# Fitting a minibinder to TerE

The surface of TerE covered here is made largely of loops, with a cluster of acidic side chains beside a stretch of aromatic and other hydrophobic ones. TerE is a tellurium resistance protein from Serratia marcescens, and its partner is a 63-residue helical minibinder.

Target sequence: MAVSLVKGGNVSLTKEAPTMNVAMVGLGWDARVTDGQGFDLDASVFAVGEDGKVLSDAHFIFFNNKTSPDGAVEHQGDNRTGEGDGDDEQVKIDLTKVSADIKKLVFAVTIYDAEARKQNFGMVSNSFMRVYNNDNGTEIARFDLSEDASTETAMVFGELYRHGAEWKFKAVGQGFAGGLAALASQHGVNI

Starting binder: RRRRRGRRAREAEAIEGFLARLRRAKRRGRPVTRERWGLDIDLEAMSEDHQFYLRFQVRMILQ

Modelled complex:
């Protein structure tokens, strides 16, 4: 089966799937709440260099800037909505196309309209990040986020990063104050 | 088209439509001003996150 990561853990995707050229990153959560509005989450990717900052504003990938300049990172847009089909957001990554100057892909998730809806990640259930081989659908690694996520409305779920000649997946699960704008600014996106 | 699908989806569609028009105008060399694109989309009616996304993409297109 896939490697199940705990917060702070990591795994070599290259060692687990040595023939994989194209990874799919799936992100998901439970959209239901008992009494309130459902949860709507937006996924984004910061493609960052050695200093942890995006190489340009174009390296901030989301539903309306779907493809990185090198063509390697492609947000799949609105869900592949089938009712209950697992991943709510997907990002395709051709590992062979990632520019050498990009050292890490940071996967961030934010709760849409969270302040007005009085929602935060402490209230989100069954959220996860997983990586699977796009060619054959085999799940390689998975991180199920814990229920102890903070009162924040933005979170880094995980990272794909270079380590030597390998690509690795790190389970992060860290909330960030100030929402999407603050998180993007921290990664060097011009606001 | 069903407008009851959810506010997030409606906002995302509005943003996509507006940006497609903006890109087309830019490619054709038409003048694009803040007054004009402000009249074409009600930014202030959107959620804060989508306002951020829209402003960000407008800057990217017009640079």

Every structure and binding effect below is computed, and none is measured. Each variant is made from, and compared with, the working design, meaning the best so far. Residues belong to the binder unless identified as the target's.

## 1. What comes of histidine in place of Leu19, valine in place of His50 and serine in place of Phe52?

They are predicted to make no difference. The starting binder has no reliable placement on TerE, and this variant is equally poor, so the start remains the working design.

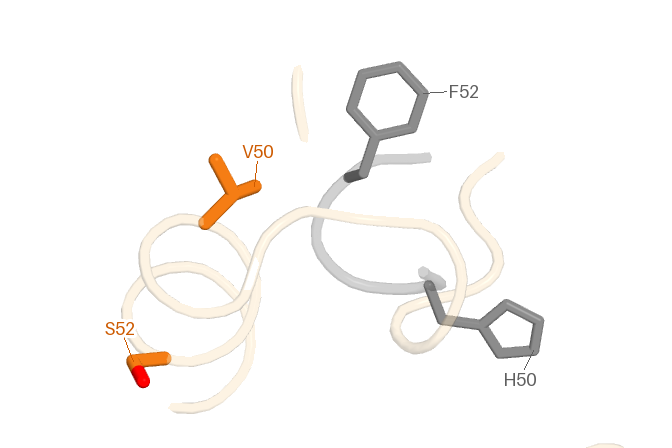
The replacements of Phe52 by serine and His50 by valine, with old side chains gray, new ones orange and target residues, in views that include them, blue. Here and below, any dashes link polar atoms that lie close in one sampled model; some don't hold up in repeat predictions, and the text doesn't count them.

## 2. What about histidine in place of Ile15, tyrosine in place of His50 and serine in place of Gln57?

No benefit is expected. The binder's position stays too uncertain for contacts to be read, and the variant is dropped.

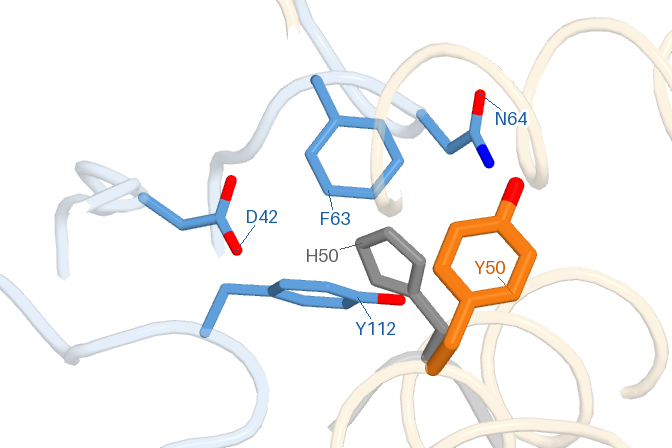
Tyrosine in place of His50, with target Asp42, Phe63, Asn64 and Tyr112.

## 3. How do isoleucine in place of Arg8 and asparagine in place of Leu19 fare?

Predicted binding stays just as poor. These first-helix replacements leave the binder without a settled site, and neither is kept.

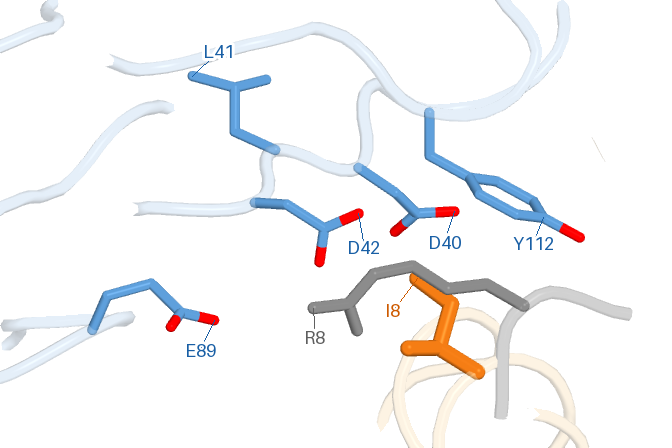
Isoleucine in place of Arg8, with target Asp40, Asp42 and Tyr112.

## 4. What happens with tyrosine in place of Arg8 and methionine in place of Gln57?

The pair is expected to help greatly, and this becomes the working design. The binder now takes up a defined position. On the first helix, Tyr8 lies against target Asp40, Asp42 and Tyr112 and hydrogen bonds to that Asp42. On the third, Met57 meets target Phe62, Asn64 and Asn65.

Tyrosine offers both a ring for packing and a hydroxyl for a carboxylate, while flexible, nonpolar methionine plausibly suits an aromatic neighbour. Since they arrive together, neither can take sole credit.

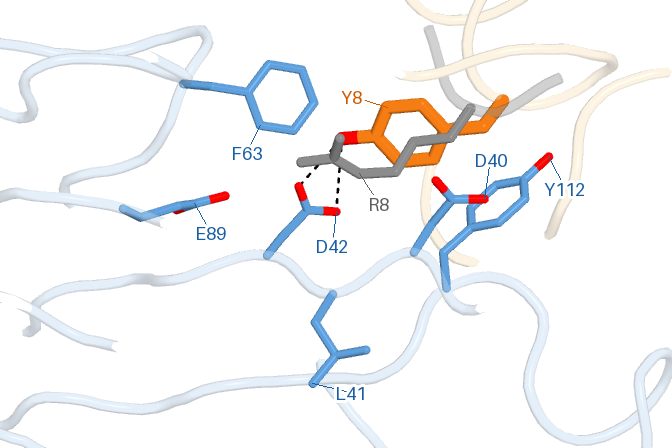
Tyrosine in place of Arg8, with target Asp40, Asp42 and Tyr112.

## 5. What do valine in place of Ala12 and leucine in place of Arg55 do?

They are predicted to be harmless, with no gain, and are left behind. Val12 reaches target Phe63, where alanine had no lasting contact, and position 55 stays off the interface. Elsewhere, Arg4 loses its salt bridge to target Asp40, so gains and losses may cancel.

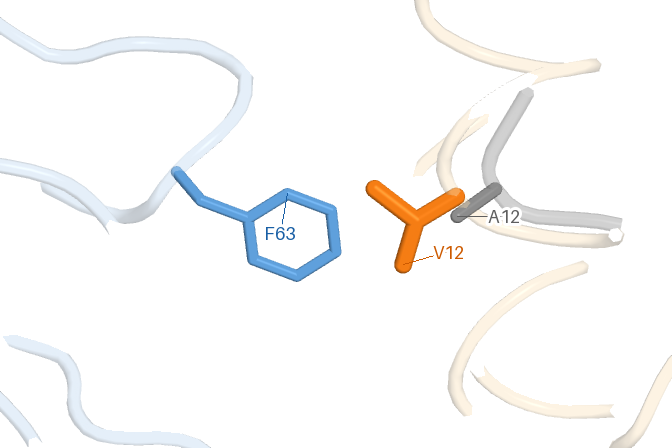
Valine in place of Ala12, with target Phe63.

## 6. What follows from glutamine in place of Ile15 and lysine in place of Phe56?

This variant is expected to hurt badly and is discarded. The binder no longer has a dependable placement. Ile15 only grazes target Asn64, whereas Phe56 rests against target Asp57, Phe60, Phe62 and Val189. Swapping a ring for a charged chain in that mostly hydrophobic spot is the likelier cause.

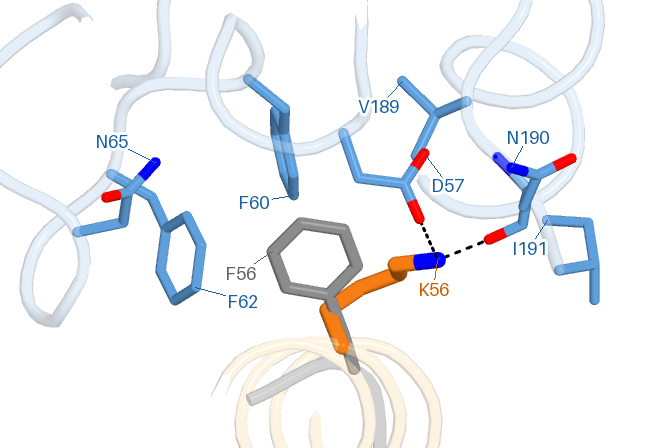
Lysine in place of Phe56, with target Asp57, Phe60, Phe62 and Val189.

## 7. What about arginine in place of Ile15, leucine in place of Tyr53 and glutamine in place of Leu54?

The set is predicted to be very harmful and is not kept. Local contacts do not explain it: Arg15 gains packing and a hydrogen bond at target Asn64, and Leu53 retains target Phe62 and Leu180 while adding Phe60. Position 54 has no regular partner on TerE, so polar glutamine might instead disturb the binder's own fold.

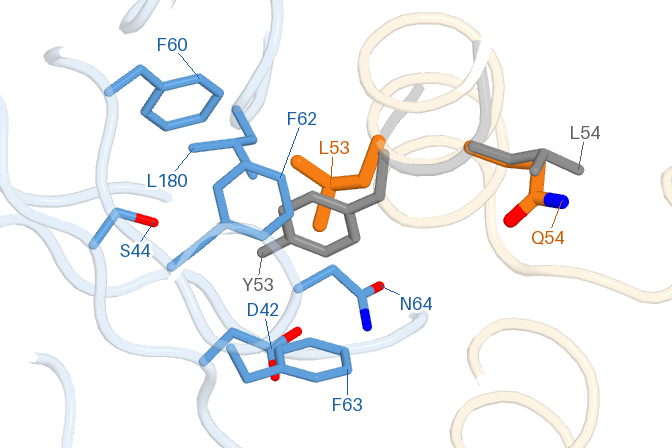
Leucine in place of Tyr53 and glutamine in place of Leu54, with target Phe60, Phe62 and Leu180.

## 8. How do histidine in place of Arg7 and leucine in place of Glu16 fare?

They are expected to hurt severely, so the working design stands. Arg7 forms a salt bridge with target Asp113 and Glu16 just brushes target Asn64, but the variant cannot be placed with confidence. Shorter, mostly neutral histidine probably cannot sustain that bridge, though Leu16 may share the blame.

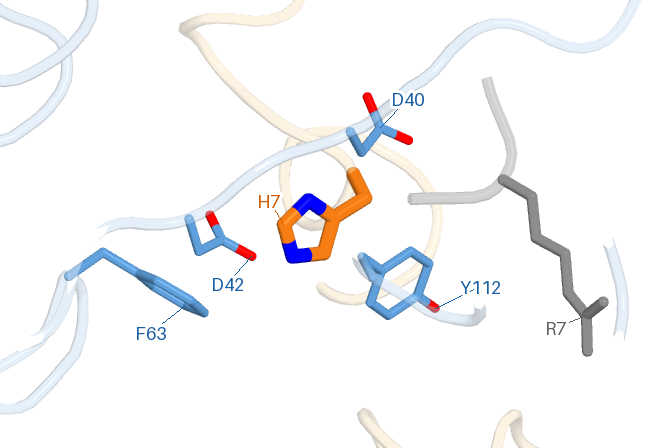
Histidine in place of Arg7, with target Asp40, Asp42, Phe63 and Tyr112.

## 9. What comes of arginine in place of Ala9, methionine in place of Ile15 and histidine in place of Phe56?

The combination is predicted to be helpful, and all three are carried forward. Like phenylalanine, His56 sets a ring against target Asp57, Phe60 and Phe62. It gives up target Val189 but adds a hydrogen bond to the backbone of target Asp57.

That bond is a plausible contributor, since position 9 stays off the target and Met15 only skims target Phe63 and Asn64. So is new packing by Asp49 against target Leu180 and by Tyr53 against target Phe60.

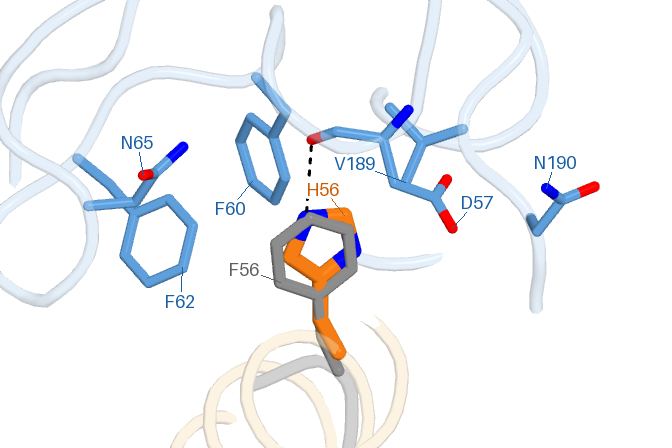
Histidine in place of Phe56, with target Asp57, Phe60 and Phe62.

## 10. What do glutamate in place of Arg2 and valine in place of His50 do?

They are expected to hurt slightly and are dropped. Glu2 loses arginine's faint contact with target Asp78 and Arg80, and Val50 hardly reaches target Tyr112, against which histidine packs. Arg3 gains a salt bridge to target Asp78, but Arg4 loses those to target Asp40 and Glu89. An added negative charge may unsettle the tail beside these acids.

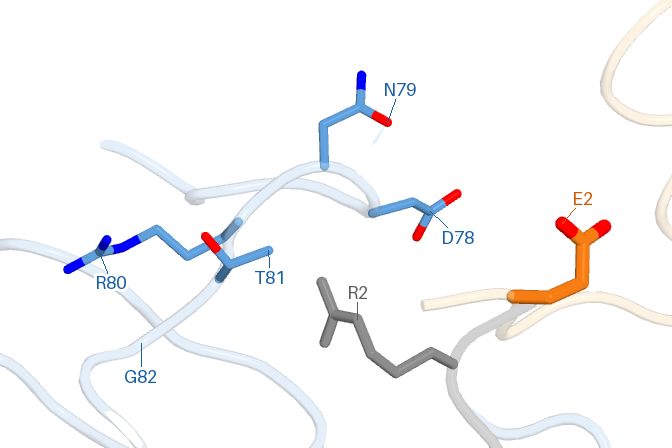
Glutamate in place of Arg2, with target Asp78 and Arg80.

## 11. What happens with threonine in place of Ser47 and glutamate in place of Met60?

The pair is predicted to be very harmful and is rejected. Ser47 sits against target Tyr112 and Asp113, and Met60 against target Asp57, Ala58 and Asn65, whereas the variant has no clear position. Glutamate may be repelled by target Asp57, or branched threonine may crowd its loop.

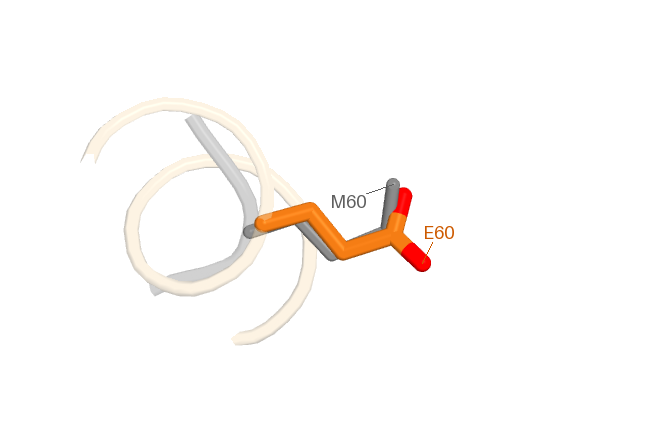
Glutamate in place of Met60, in close-up.

## 12. What follows from proline in place of Arg2 and serine in place of Arg5?

They are expected to help slightly, and both join the working design. Arg5 has no lasting partner, but Ser5 hydrogen bonds to target Asp40 and Arg117, perhaps because a small, neutral side chain fits between opposite charges. Pro2 gives up arginine's light contacts. Meanwhile Arg3 gains salt bridges to target Asp78 and Glu89, and Arg4 loses its bridge to target Asp40.

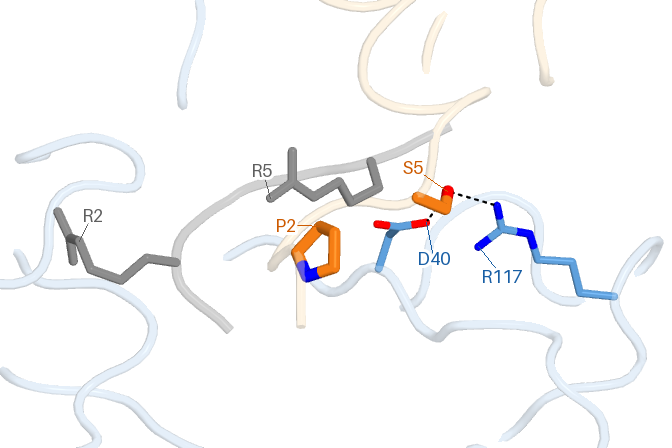
Proline in place of Arg2 and serine in place of Arg5, with target Asp40 and Arg117.

## 13. What about isoleucine in place of Phe18 and aspartate in place of Arg30?

Together they are predicted to be harmless, but offer no reason to keep them. Neither position steadily engages TerE before or after, which likely explains the indifference.

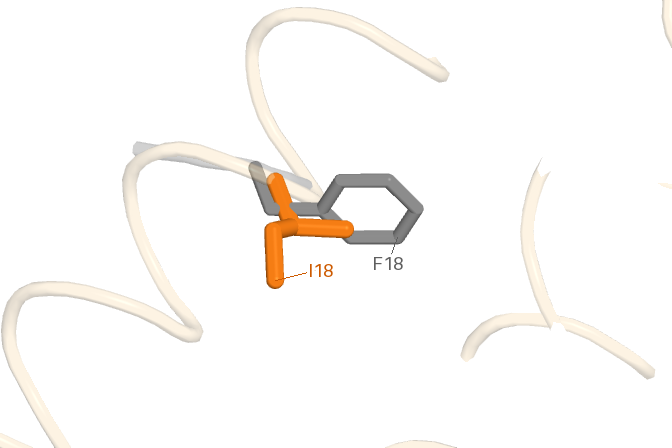
Isoleucine in place of Phe18, in close-up.

## 14. How do arginine in place of Tyr8 and threonine in place of Leu19 fare?

Little change is expected, and the working design stays. Arg8 still lies against target Asp40 and Tyr112, and trades tyrosine's hydrogen bond for salt bridges to target Asp42 and Asp78. Thr19 hydrogen bonds to target Asn64, where leucine packs. Arg3 and Arg4 lose salt bridges, suggesting that the arginines compete for the same acids. Tyrosine appears dispensable in this setting, which hints that Met57 matters in variant 4.

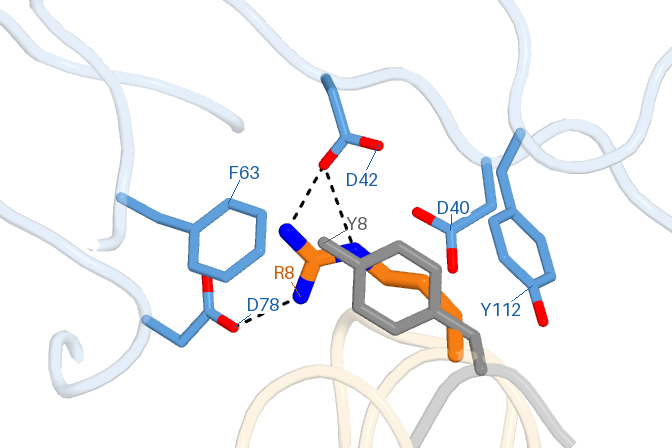
Arginine in place of Tyr8, with target Asp40, Asp42, Asp78 and Tyr112.

## 15. What comes of alanine in place of Ser47, leucine in place of Tyr53 and phenylalanine in place of His56?

The set is predicted to be harmless but no better, and is not adopted. Ala47 and Leu53 keep their predecessors' neighbours. Phe56 loses the hydrogen bond to target Asp57 and regains target Val189. Tolerance of Leu53 here points toward Arg15 or Gln54 as the trouble in variant 7.

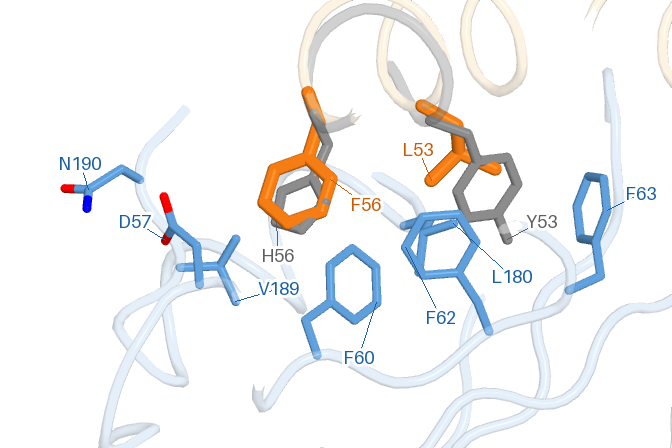
Leucine in place of Tyr53 and phenylalanine in place of His56, with target Phe60, Phe62, Leu180 and Val189.

## 16. What does arginine in place of both Ser5 and Tyr8 do?

It is expected to hurt, and neither replacement is kept. Arg8 bridges to target Asp42, Asp78 and Glu89, but Arg3 and Arg4 each give up a salt bridge, and Arg5 forfeits serine's hydrogen bonds. Given variant 14, losing Ser5 is the likelier cost.

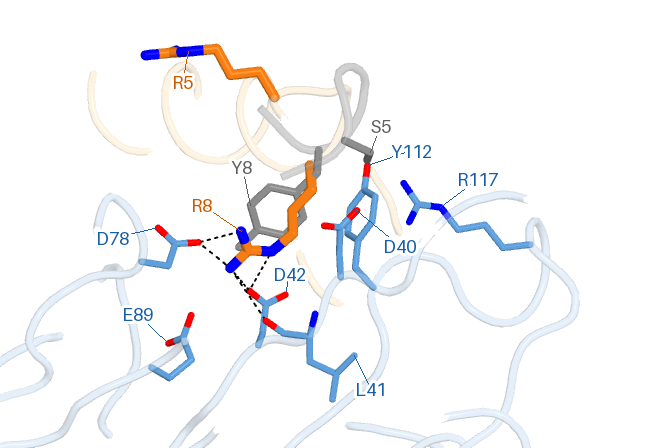
Arginine in place of Ser5 and Tyr8, with target Asp40, Asp42, Asp78, Glu89 and Arg117.

## 17. What happens with arginine in place of Tyr8 and tyrosine in place of Glu11?

This variant is predicted to be very harmful and is set aside. Tyr11 leans on target Tyr112 but lacks glutamate's hydrogen bond to it. Arg8 pairs with target Asp42 and Glu89, while Arg4 loses its hold on target Leu41, Asp42 and Asp78. Because Arg8 is tolerated in variant 14, suspicion falls on Tyr11 or the combination.

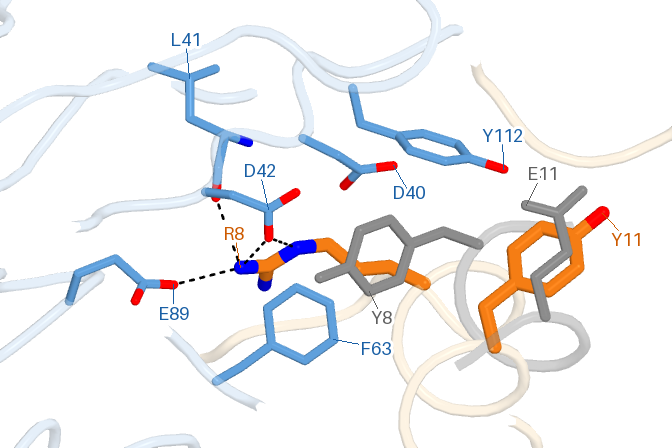
Arginine in place of Tyr8 and tyrosine in place of Glu11, with target Asp42, Glu89 and Tyr112.

## What does TerE want from a binder?

The best design is variant 12, predicted to bind far better than the start, with a confidently modelled interface. It carries Pro2, Ser5, Tyr8, Arg9, Met15, His56 and Met57.

Final binder: RPRRSGRYRREAEAMEGFLARLRRAKRRGRPVTRERWGLDIDLEAMSEDHQFYLRHMVRMILQ

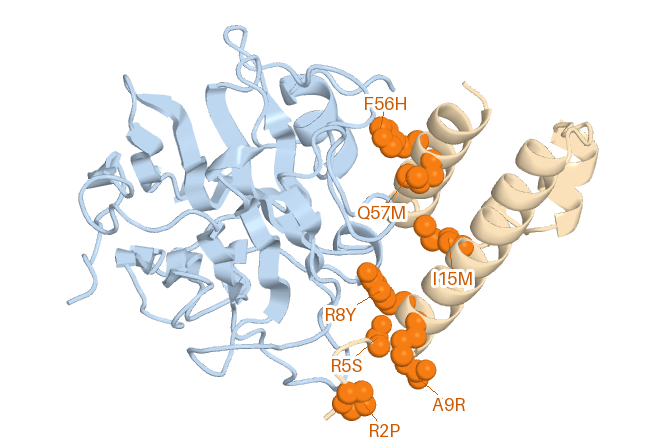
The final complex, with TerE pale blue, the binder pale orange and side chains that differ from the start as orange spheres.

At the acidic cluster, the predictions favor well-placed positive charges and hydrogen bonds. Arg3 and Arg4 between them engage target Asp42, Asp78 and Glu89, and Arg7 pairs with target Asp113. Small, polar Ser5 links target Asp40 and Arg117, while Tyr8 and Glu11 meet target Tyr112. Another arginine at position 8 brings no net gain in the combinations tried.

Around target Phe60, Phe62 and Leu180, they favor rings and nonpolar chains along the third helix: Phe52 (never varied in a well-placed binder), tyrosine or leucine at 53, histidine or phenylalanine at 56, and methionine at 57 and nearby 60.

The warnings all come from grouped replacements, so each is tentative. The predictions argue against lysine at 56, glutamate at 60, glutamine or arginine at 15, glutamine at 54, and giving up Arg7 or Glu11.